# Reading a nanobody interface with a DUF5655 protein

The target is a DUF5655 domain-containing protein from Streptomycetaceae.

Target sequence: MLTRNPAAEQFVAFLEETTSWPNAALHGVKRKTHQEGEPLDYSDYLRLRRQGSQLGGFAYVYADTGVVNLRLNYDSDAATLHGIAPDAYLVPKGHRAYRVSVQITDEDTLRQALELAEMAYKLT

Starting nanobody, numbered sequentially along the chain: QLQLVESGGGLVQAGGSMRLSCAASGTSFDFYVGWHRQAPGKQRELVAKIVAGRTNYDDSVKGRFTISRDNTKNTVYLQMNSLKVEDTAVYYCAALIIGGTVREYWGQGTQVTVSS

Co-folded model of the target and the binder:
């Protein structure tokens, strides 16, 4: 159970579904505080990858907050994005390819995150 | 904490079979278990996984490899049939555990060498 995330149940459901997709895998990103010899702990920051795809990664996920940053580009078409996922938003520049974000807070945002993640997964 | 120990590797002739085991201790496997492999000079790649009861295989091993788990023994298996020289690699067991955080655990690996 992710005790720091009030929507931990929904976030776990997101991980269960997305990591079940063909060739999808989580790839942990080490925290700065990781010490040599410790088990790897990727509690706040995980990358979803599609093995064998041209682009590789399709999402960054933050277990602590339930935020999912997706490799999708709707910079010029926010209306289409919001039609698909009303609670999604465009991330400010700084995450070049991962421009679409959803915070998973309930079943509705979970459904939106899954739809967008599948789109990103298919485009990798 | 979860500890993963792979076993069952070794030398095998092409066309042969081998079964790898991954025993967990400390805590039980959760929703995600998988086998990865790393050949010399190559990146580690996913081979097979079980996620919430659903299995998935890399195309290079479909029809030849089978992943399974036995929760009563807290063990995950990789049955490898019709082995090819290209399957030569160190095989690693991996798991995700959900507790106060998401943690990724890896075993130390077991060598599989397939000779022609």
């Amino acid at each position: 159970m992710l005790t720091r995330n009030p929507a931990a149940e929904q976030f776990v459901a997101f991980l269960e579904e997305t990591t079940s997709w063909p060739n999808a895998a989580l790839h942990g990103v080490k925290r700065k505080t990781h010490q040599e010899g410790e088990p790897l702990d990727y509690s706040d920051y995980l990358r979803l990858r599609r093995q064998g795809s041209q682009l590789g990664g399709f999402a960054y996920v933050y277990a602590d907050t339930g935020v999912v940053n997706l490799r999708l580009n709707y910079d010029s078409d926010a209306a289409t994005l919001h039609g698909i996922a009303p609670d999604a938003y465009l991330v400010p520049k700084g995450h070049r390819a991962y421009r679409v974000s959803v915070q998973i807070t309930d079943e509705d945002t979970l459904r939106q995150a899954l739809e967008l993640a599948e789109m990103a997964y298919k485009l990798t | 904490q979860l500890q993963l120990v792979e076993s069952g590797g070794g030398l095998v002739q092409a066309g042969g079979s081998m079964r790898l085991s991954c025993a967990a201790s400390g805590t039980s496997f959760d929703f995600y278990v998988g086998w990865h492999r790393q050949a010399p000079g190559k990146q580690r790649e996913l081979v097979a996984k079980i996620v919430a009861g659903r299995t998935n295989y890399d195309d290079s091993v479909k029809g030849r490899f089978t992943i399974s788990r036995d929760n009563t023994k807290n063990t995950v298996y990789l049955q490898m049939n019709s082995l090819k020289v290209e399957d030569t690699a160190v095989y690693y067991c991996a798991a995700l555990i959900i507790g106060g955080t998401v943690r990724e655990y890896w075993g130390q690996g077991t060598q599989v060498t397939v000779s022609s």

Every structure and binding outcome here is a prediction, with no experimental measurement behind it.

## The tip of CDR3

Q: What happens to binding when the nanobody carries T101R?

A: Predicted binding deteriorates sharply. Binder T101 only grazes target L2, D41 and S43. Arginine might seem a good partner for that aspartate, but the variant cannot be placed reliably on the target. The starting design remains the running best.

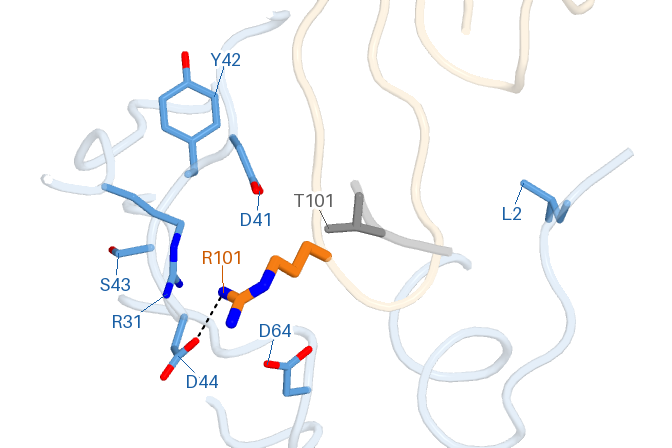
T101R near target L2, D41 and S43, with the old side chain gray, the new one orange and target residues blue. Each close-up shows one of several predicted models, with close polar atoms joined by dashes; some don't hold up in repeat predictions, and the text doesn't count them.

Q: Rank G99I against the running best: which binds more strongly?

A: The running best, by a wide predicted margin. Binder G99 hydrogen-bonds to target M1 and L2, backbone to backbone. With isoleucine, no dependable binding mode emerges. A branched side chain may prevent the loop from taking the shape those bonds require.

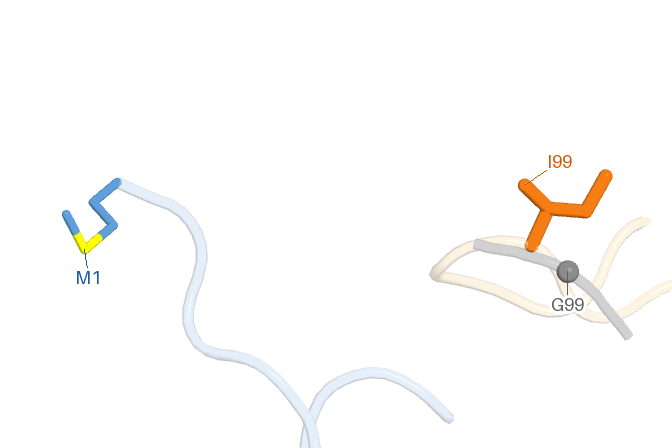
G99I beside target M1.

Q: What's the verdict on T101G?

A: Unfavourable, with much weaker binding expected. The light contacts of binder T101 hardly explain why the complex becomes uncertain. Since both a larger and a smaller residue fare badly, threonine may help shape the loop.

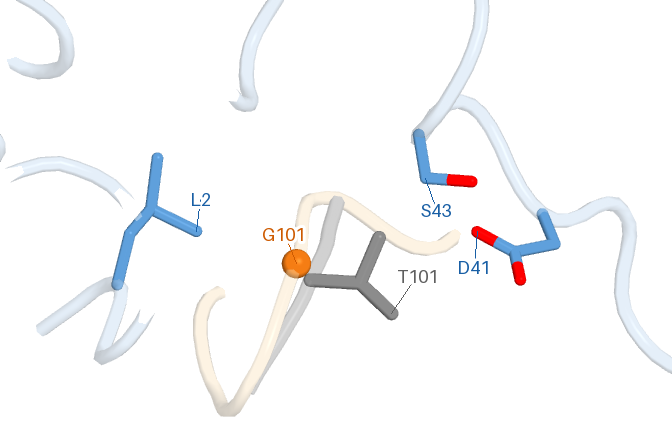
T101G with target L2, D41 and S43.

## CDR2 and the flanks of CDR3

Q: What does K49N do to the strength of the complex?

A: It greatly weakens the modelled complex. Binder K49, in CDR2, hydrogen-bonds to the backbone of target T19, W21 and A24, where a helix ends. Exposed carbonyl oxygens at such a site suit lysine's positive tip. Asparagine is neutral and probably too short, and the variant finds no convincing placement.

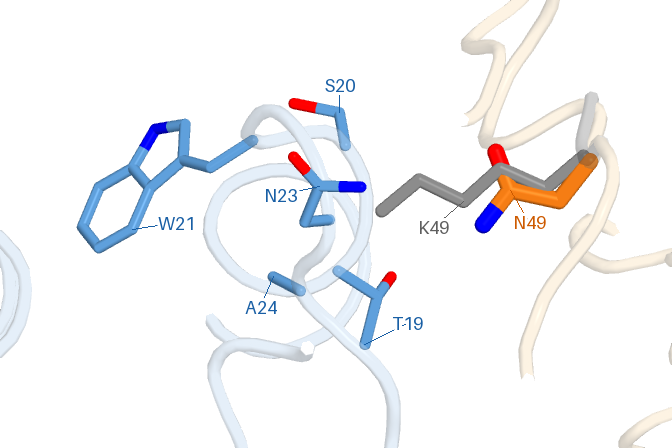
K49N laid onto the earlier pose, near target T19, W21 and A24.

Q: Does I98V make this a better or a worse binder?

A: A better binder, by prediction. Binder I98 lies against target M1, L2 and V12; valine keeps the latter two contacts and gives up M1. It is still branched and hydrophobic but one carbon smaller, which may let CDR3 settle more comfortably. The running best now carries I98V.

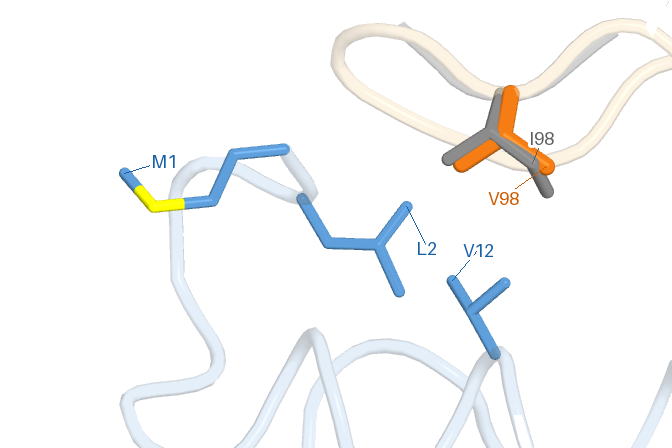
I98V among target M1, L2 and V12.

Q: What happens to binding with R54N+V102Q?

A: It is expected to deteriorate badly, and the pair is dropped. Binder R54 forms a salt bridge with target E17 and a hydrogen bond with S20. Binder V102 rests against target L15 and Y42 and pairs with the Y42 backbone. Losing the charge or putting an amide in a hydrophobic spot could each explain why the variant's position is unresolved.

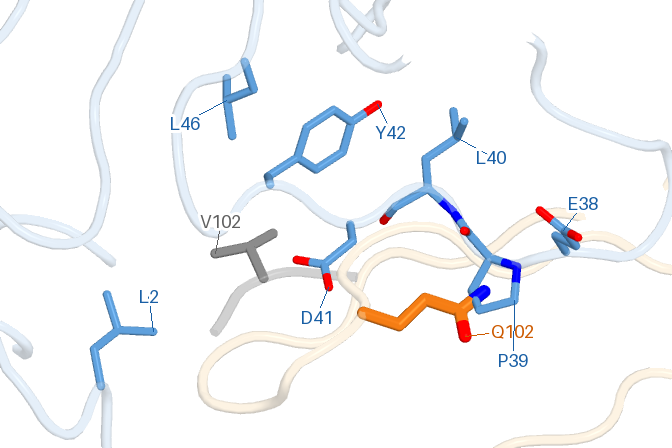
V102Q laid onto the earlier pose, near target L2, Y42 and L46.

## CDR1, CDR2 and the far end of CDR3

Q: Which binds more strongly, F31S+E104D or the running best?

A: The running best is predicted to be far stronger. Binder F31, in CDR1, covers V12, L15 and E16 on the target helix. Binder E104 pairs with the backbone of target L40, and both touches and hydrogen-bonds to Y42. Serine removes the ring and aspartate shortens the reach; either could leave the variant without a credible fit.

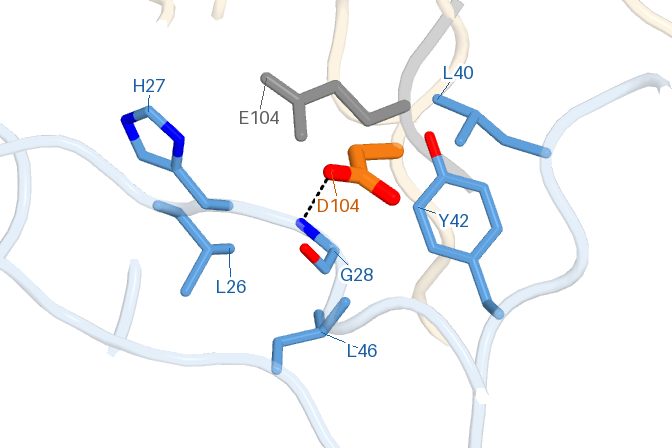
E104D near target L26, L40 and Y42.

Q: What's the verdict on F31L+N56Y?

A: Unfavourable: computed binding is much weaker, and the geometry is uncertain. Leucine keeps binder position 31 hydrophobic but lacks a flat aromatic face. Binder N56, in CDR2, touches target P22 and hydrogen-bonds to the N23 backbone, where tyrosine may be too bulky. This step cannot separate the two effects.

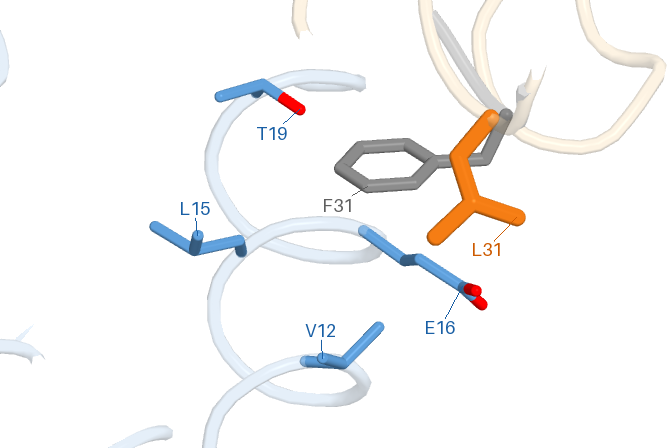
F31L laid onto the earlier pose, against target V12, L15 and E16.

Q: What does F31N+E104T do to the strength of the complex?

A: It weakens it severely in the prediction, leaving no trustworthy arrangement. Asparagine offers a polar group to hydrophobic target V12 and L15, while threonine probably cannot reach target Y42 as glutamate does. Neither substitution is kept.

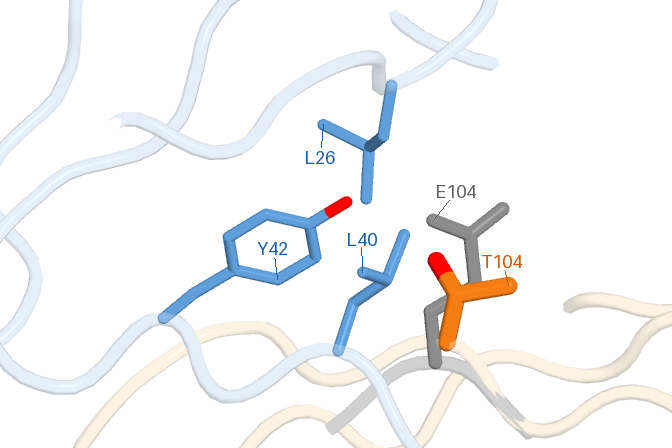
E104T laid onto the earlier pose, near target L26, L40 and Y42.

Q: Would you expect a better or a worse binder from D30G+Y105L?

A: A far better binder, as modelled. Binder position 30 has no lasting target contact before or after. Binder Y105 leans on target P39, whereas leucine only brushes D41, and the nanobody shifts. Binder Y32 and E104 gain contact with target L26, and binder V102 with target F11. In exchange, binder L46 leaves target N23, binder N56 leaves target P22, and binder R54 loses its salt bridge to target E17.

The benefit plausibly comes from this reseating on hydrophobic residues, though neither substitution can be credited alone. Both join I98V in the running best.

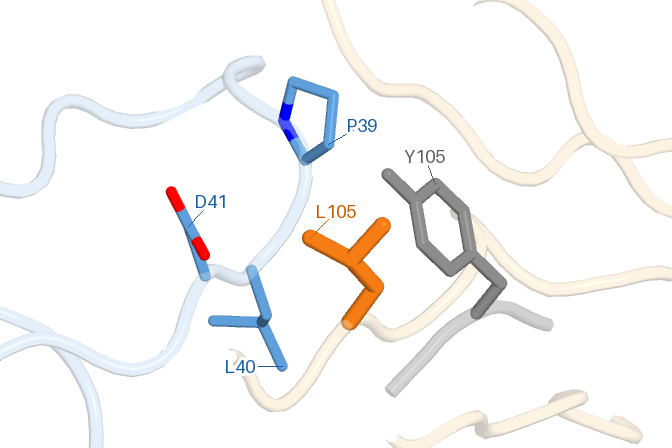
Y105L beside target P39, L40 and D41.

## Contacts with the target's loops and helix

Q: What happens to binding when the nanobody carries E104D?

A: Modelled binding deteriorates, so glutamate stays. Binder E104 now lies along target L26, Y42 and L46 and hydrogen-bonds to the G28 backbone. Aspartate retains only the L46 contact. Binder V98 also loses target V12, and binder R103 its salt bridge to target D41. With charge unchanged, length seems to be what matters.

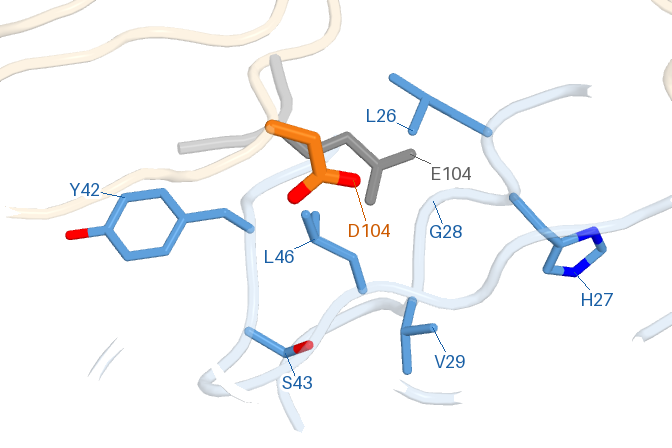
E104D among target L26, G28, Y42 and L46.

Q: Rank F31M against the running best: which binds more strongly?

A: The running best, by a large computed margin. Methionine still touches target L15 and E16 but misses V12, which binder F31 reaches. This step isolates position 31 and suggests that a flexible hydrophobic chain is a poor replacement for a broad, rigid ring.

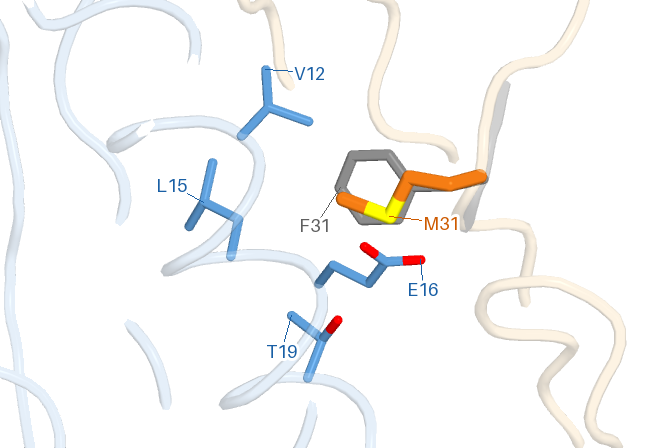
F31M against target V12, L15 and E16.

Q: What's the verdict on R103Y+L105Y?

A: Unfavourable, with far weaker predicted binding. Binder R103 forms a salt bridge with target D41, although it sits near the like-charged target R31. In the variant, both tyrosines lean on target P39 and the nanobody shifts.

Earlier contacts return: binder R54 with target E17, and binder V102 with target Y42. Meanwhile binder F31 loses target V12, binder V102 loses target F11, and binder E104 loses its bond to target G28. This looks like a partial return to the earlier seating, and the pair is not kept.

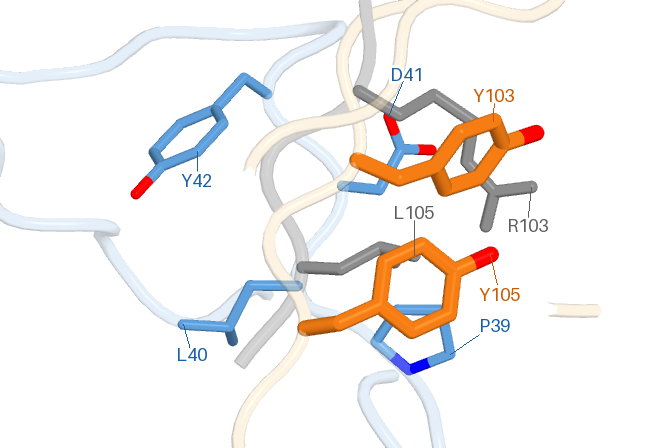
R103Y+L105Y beside target P39, D41 and Y42.

## Across CDR2 and the hydrophobic centre

Q: What does R54Y do to the strength of the complex?

A: It is predicted to weaken it greatly. Binder R54 has no persistent partner in the running best, while tyrosine meets target D64 in a different binding orientation. An exposed ring may encourage a competing, poorer arrangement, so a position without contacts is not necessarily free to change.

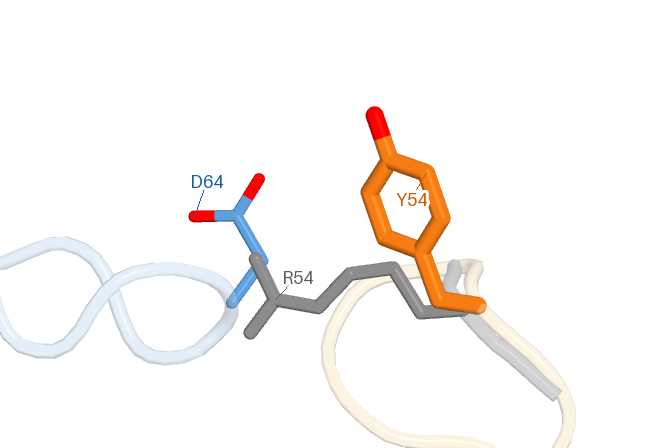
R54Y near target D64, with the old binder laid onto the new pose.

Q: Does R54S+L96I give a better or a worse binder?

A: A much worse one, by prediction, with no settled placement. Binder L96, in CDR3, presses against target L26. Isoleucine has the same size but branches nearer the backbone, which may spoil that fit. The loss of binder R54 could also contribute.

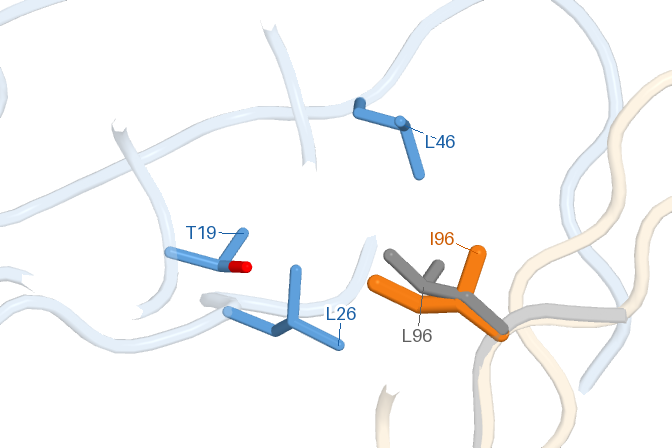
L96I laid onto the earlier pose, near target T19, L26 and L46.

Q: What happens to binding with V102I+E104H?

A: Computed binding falls steeply, and the complex is poorly defined. Binder V102 fits against target F11 and L15, where an extra carbon may crowd. Histidine replaces the flexible, charged binder E104 with a ring that may not reach the target G28 backbone. Either could be responsible.

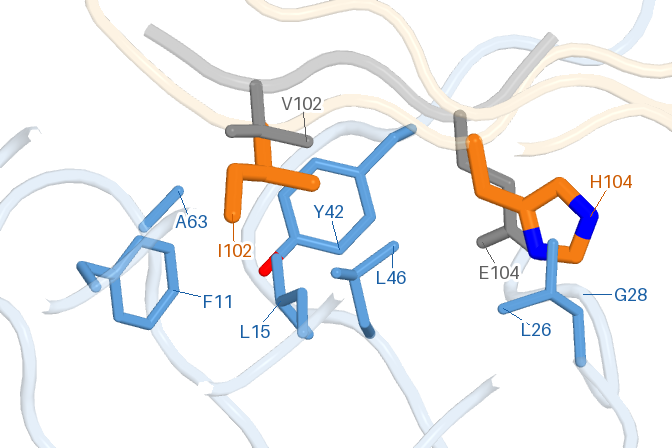
V102I+E104H laid onto the earlier pose, among target F11, L15, L26, G28 and Y42.

Q: Which binds more strongly, F31Y+E104T or the running best?

A: The running best is expected to bind far more strongly; the variant has no reliable orientation. Tyrosine preserves the ring of binder F31 but adds a hydroxyl near hydrophobic target V12 and L15. Threonine shortens binder position 104, already a costly change with aspartate, so the hydroxyl cannot be judged alone.

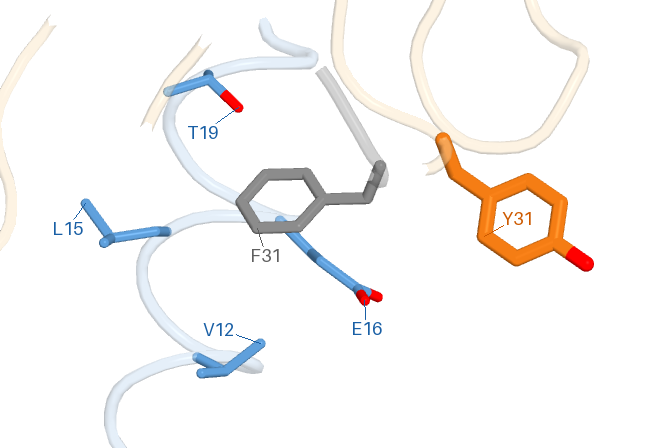
F31Y laid onto the earlier pose, against target V12, L15 and E16.

Q: What's the verdict on V51Y+R103G?

A: Unfavourable: predicted binding is much weaker, with no clear mode of attachment. Binder V51 nestles against target E16, T19 and S20, where tyrosine may not fit. Glycine at binder position 103 removes the side chain that pairs with target D41 and may loosen CDR3. The running best is unchanged.

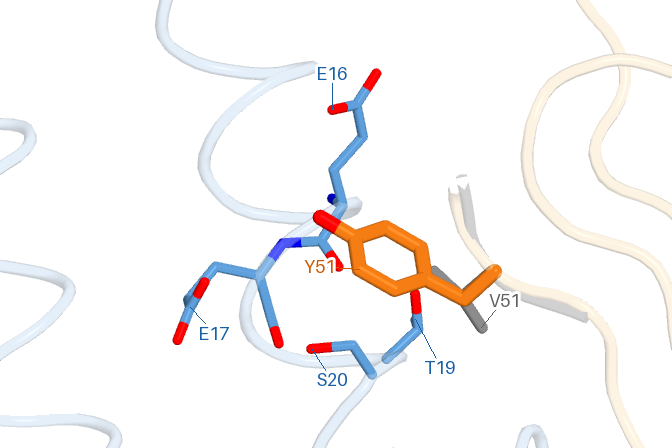
V51Y laid onto the earlier pose, against target E16, T19 and S20.

## What this target wants from a binder

The best design overall carries D30G+I98V+Y105L. It is predicted to bind far better than the start, and its interface is modelled with confidence.

Final sequence: QLQLVESGGGLVQAGGSMRLSCAASGTSFGFYVGWHRQAPGKQRELVAKIVAGRTNYDDSVKGRFTISRDNTKNTVYLQMNSLKVEDTAVYYCAALIVGGTVRELWGQGTQVTVSS

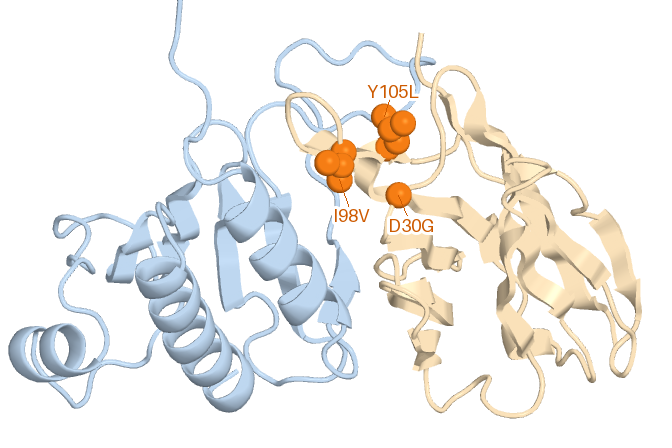
The whole final complex, with the target pale blue, the binder pale orange and side chains that differ from the start as orange spheres.

The predictions favour closely fitted hydrophobic cover for the target's helix and nearby L26. On the binder, that means phenylalanine at 31, compact valines at 51, 98 and 102, and Y32 and L96 against target L26. The binder's framework extends this surface: its L46 meets target A25, and its W106 meets target L26, G28 and L40.

They also favour long polar side chains: binder K49 for the backbone at the helix end, binder E104 for target G28, and possibly binder R103 for target D41. Binder H36 and D58 add hydrogen bonds to target L26 and Q51 respectively, though neither is varied. In the loops, the preferred binder keeps G99 and T101 and pairs G30 with L105.

The predictions argue against shortening binder K49 or E104, removing the ring at 31, putting isoleucine at 99 or placing tyrosine at 54. Extra bulk at binder positions 51 and 102 is also suspect, although that evidence comes only from paired substitutions.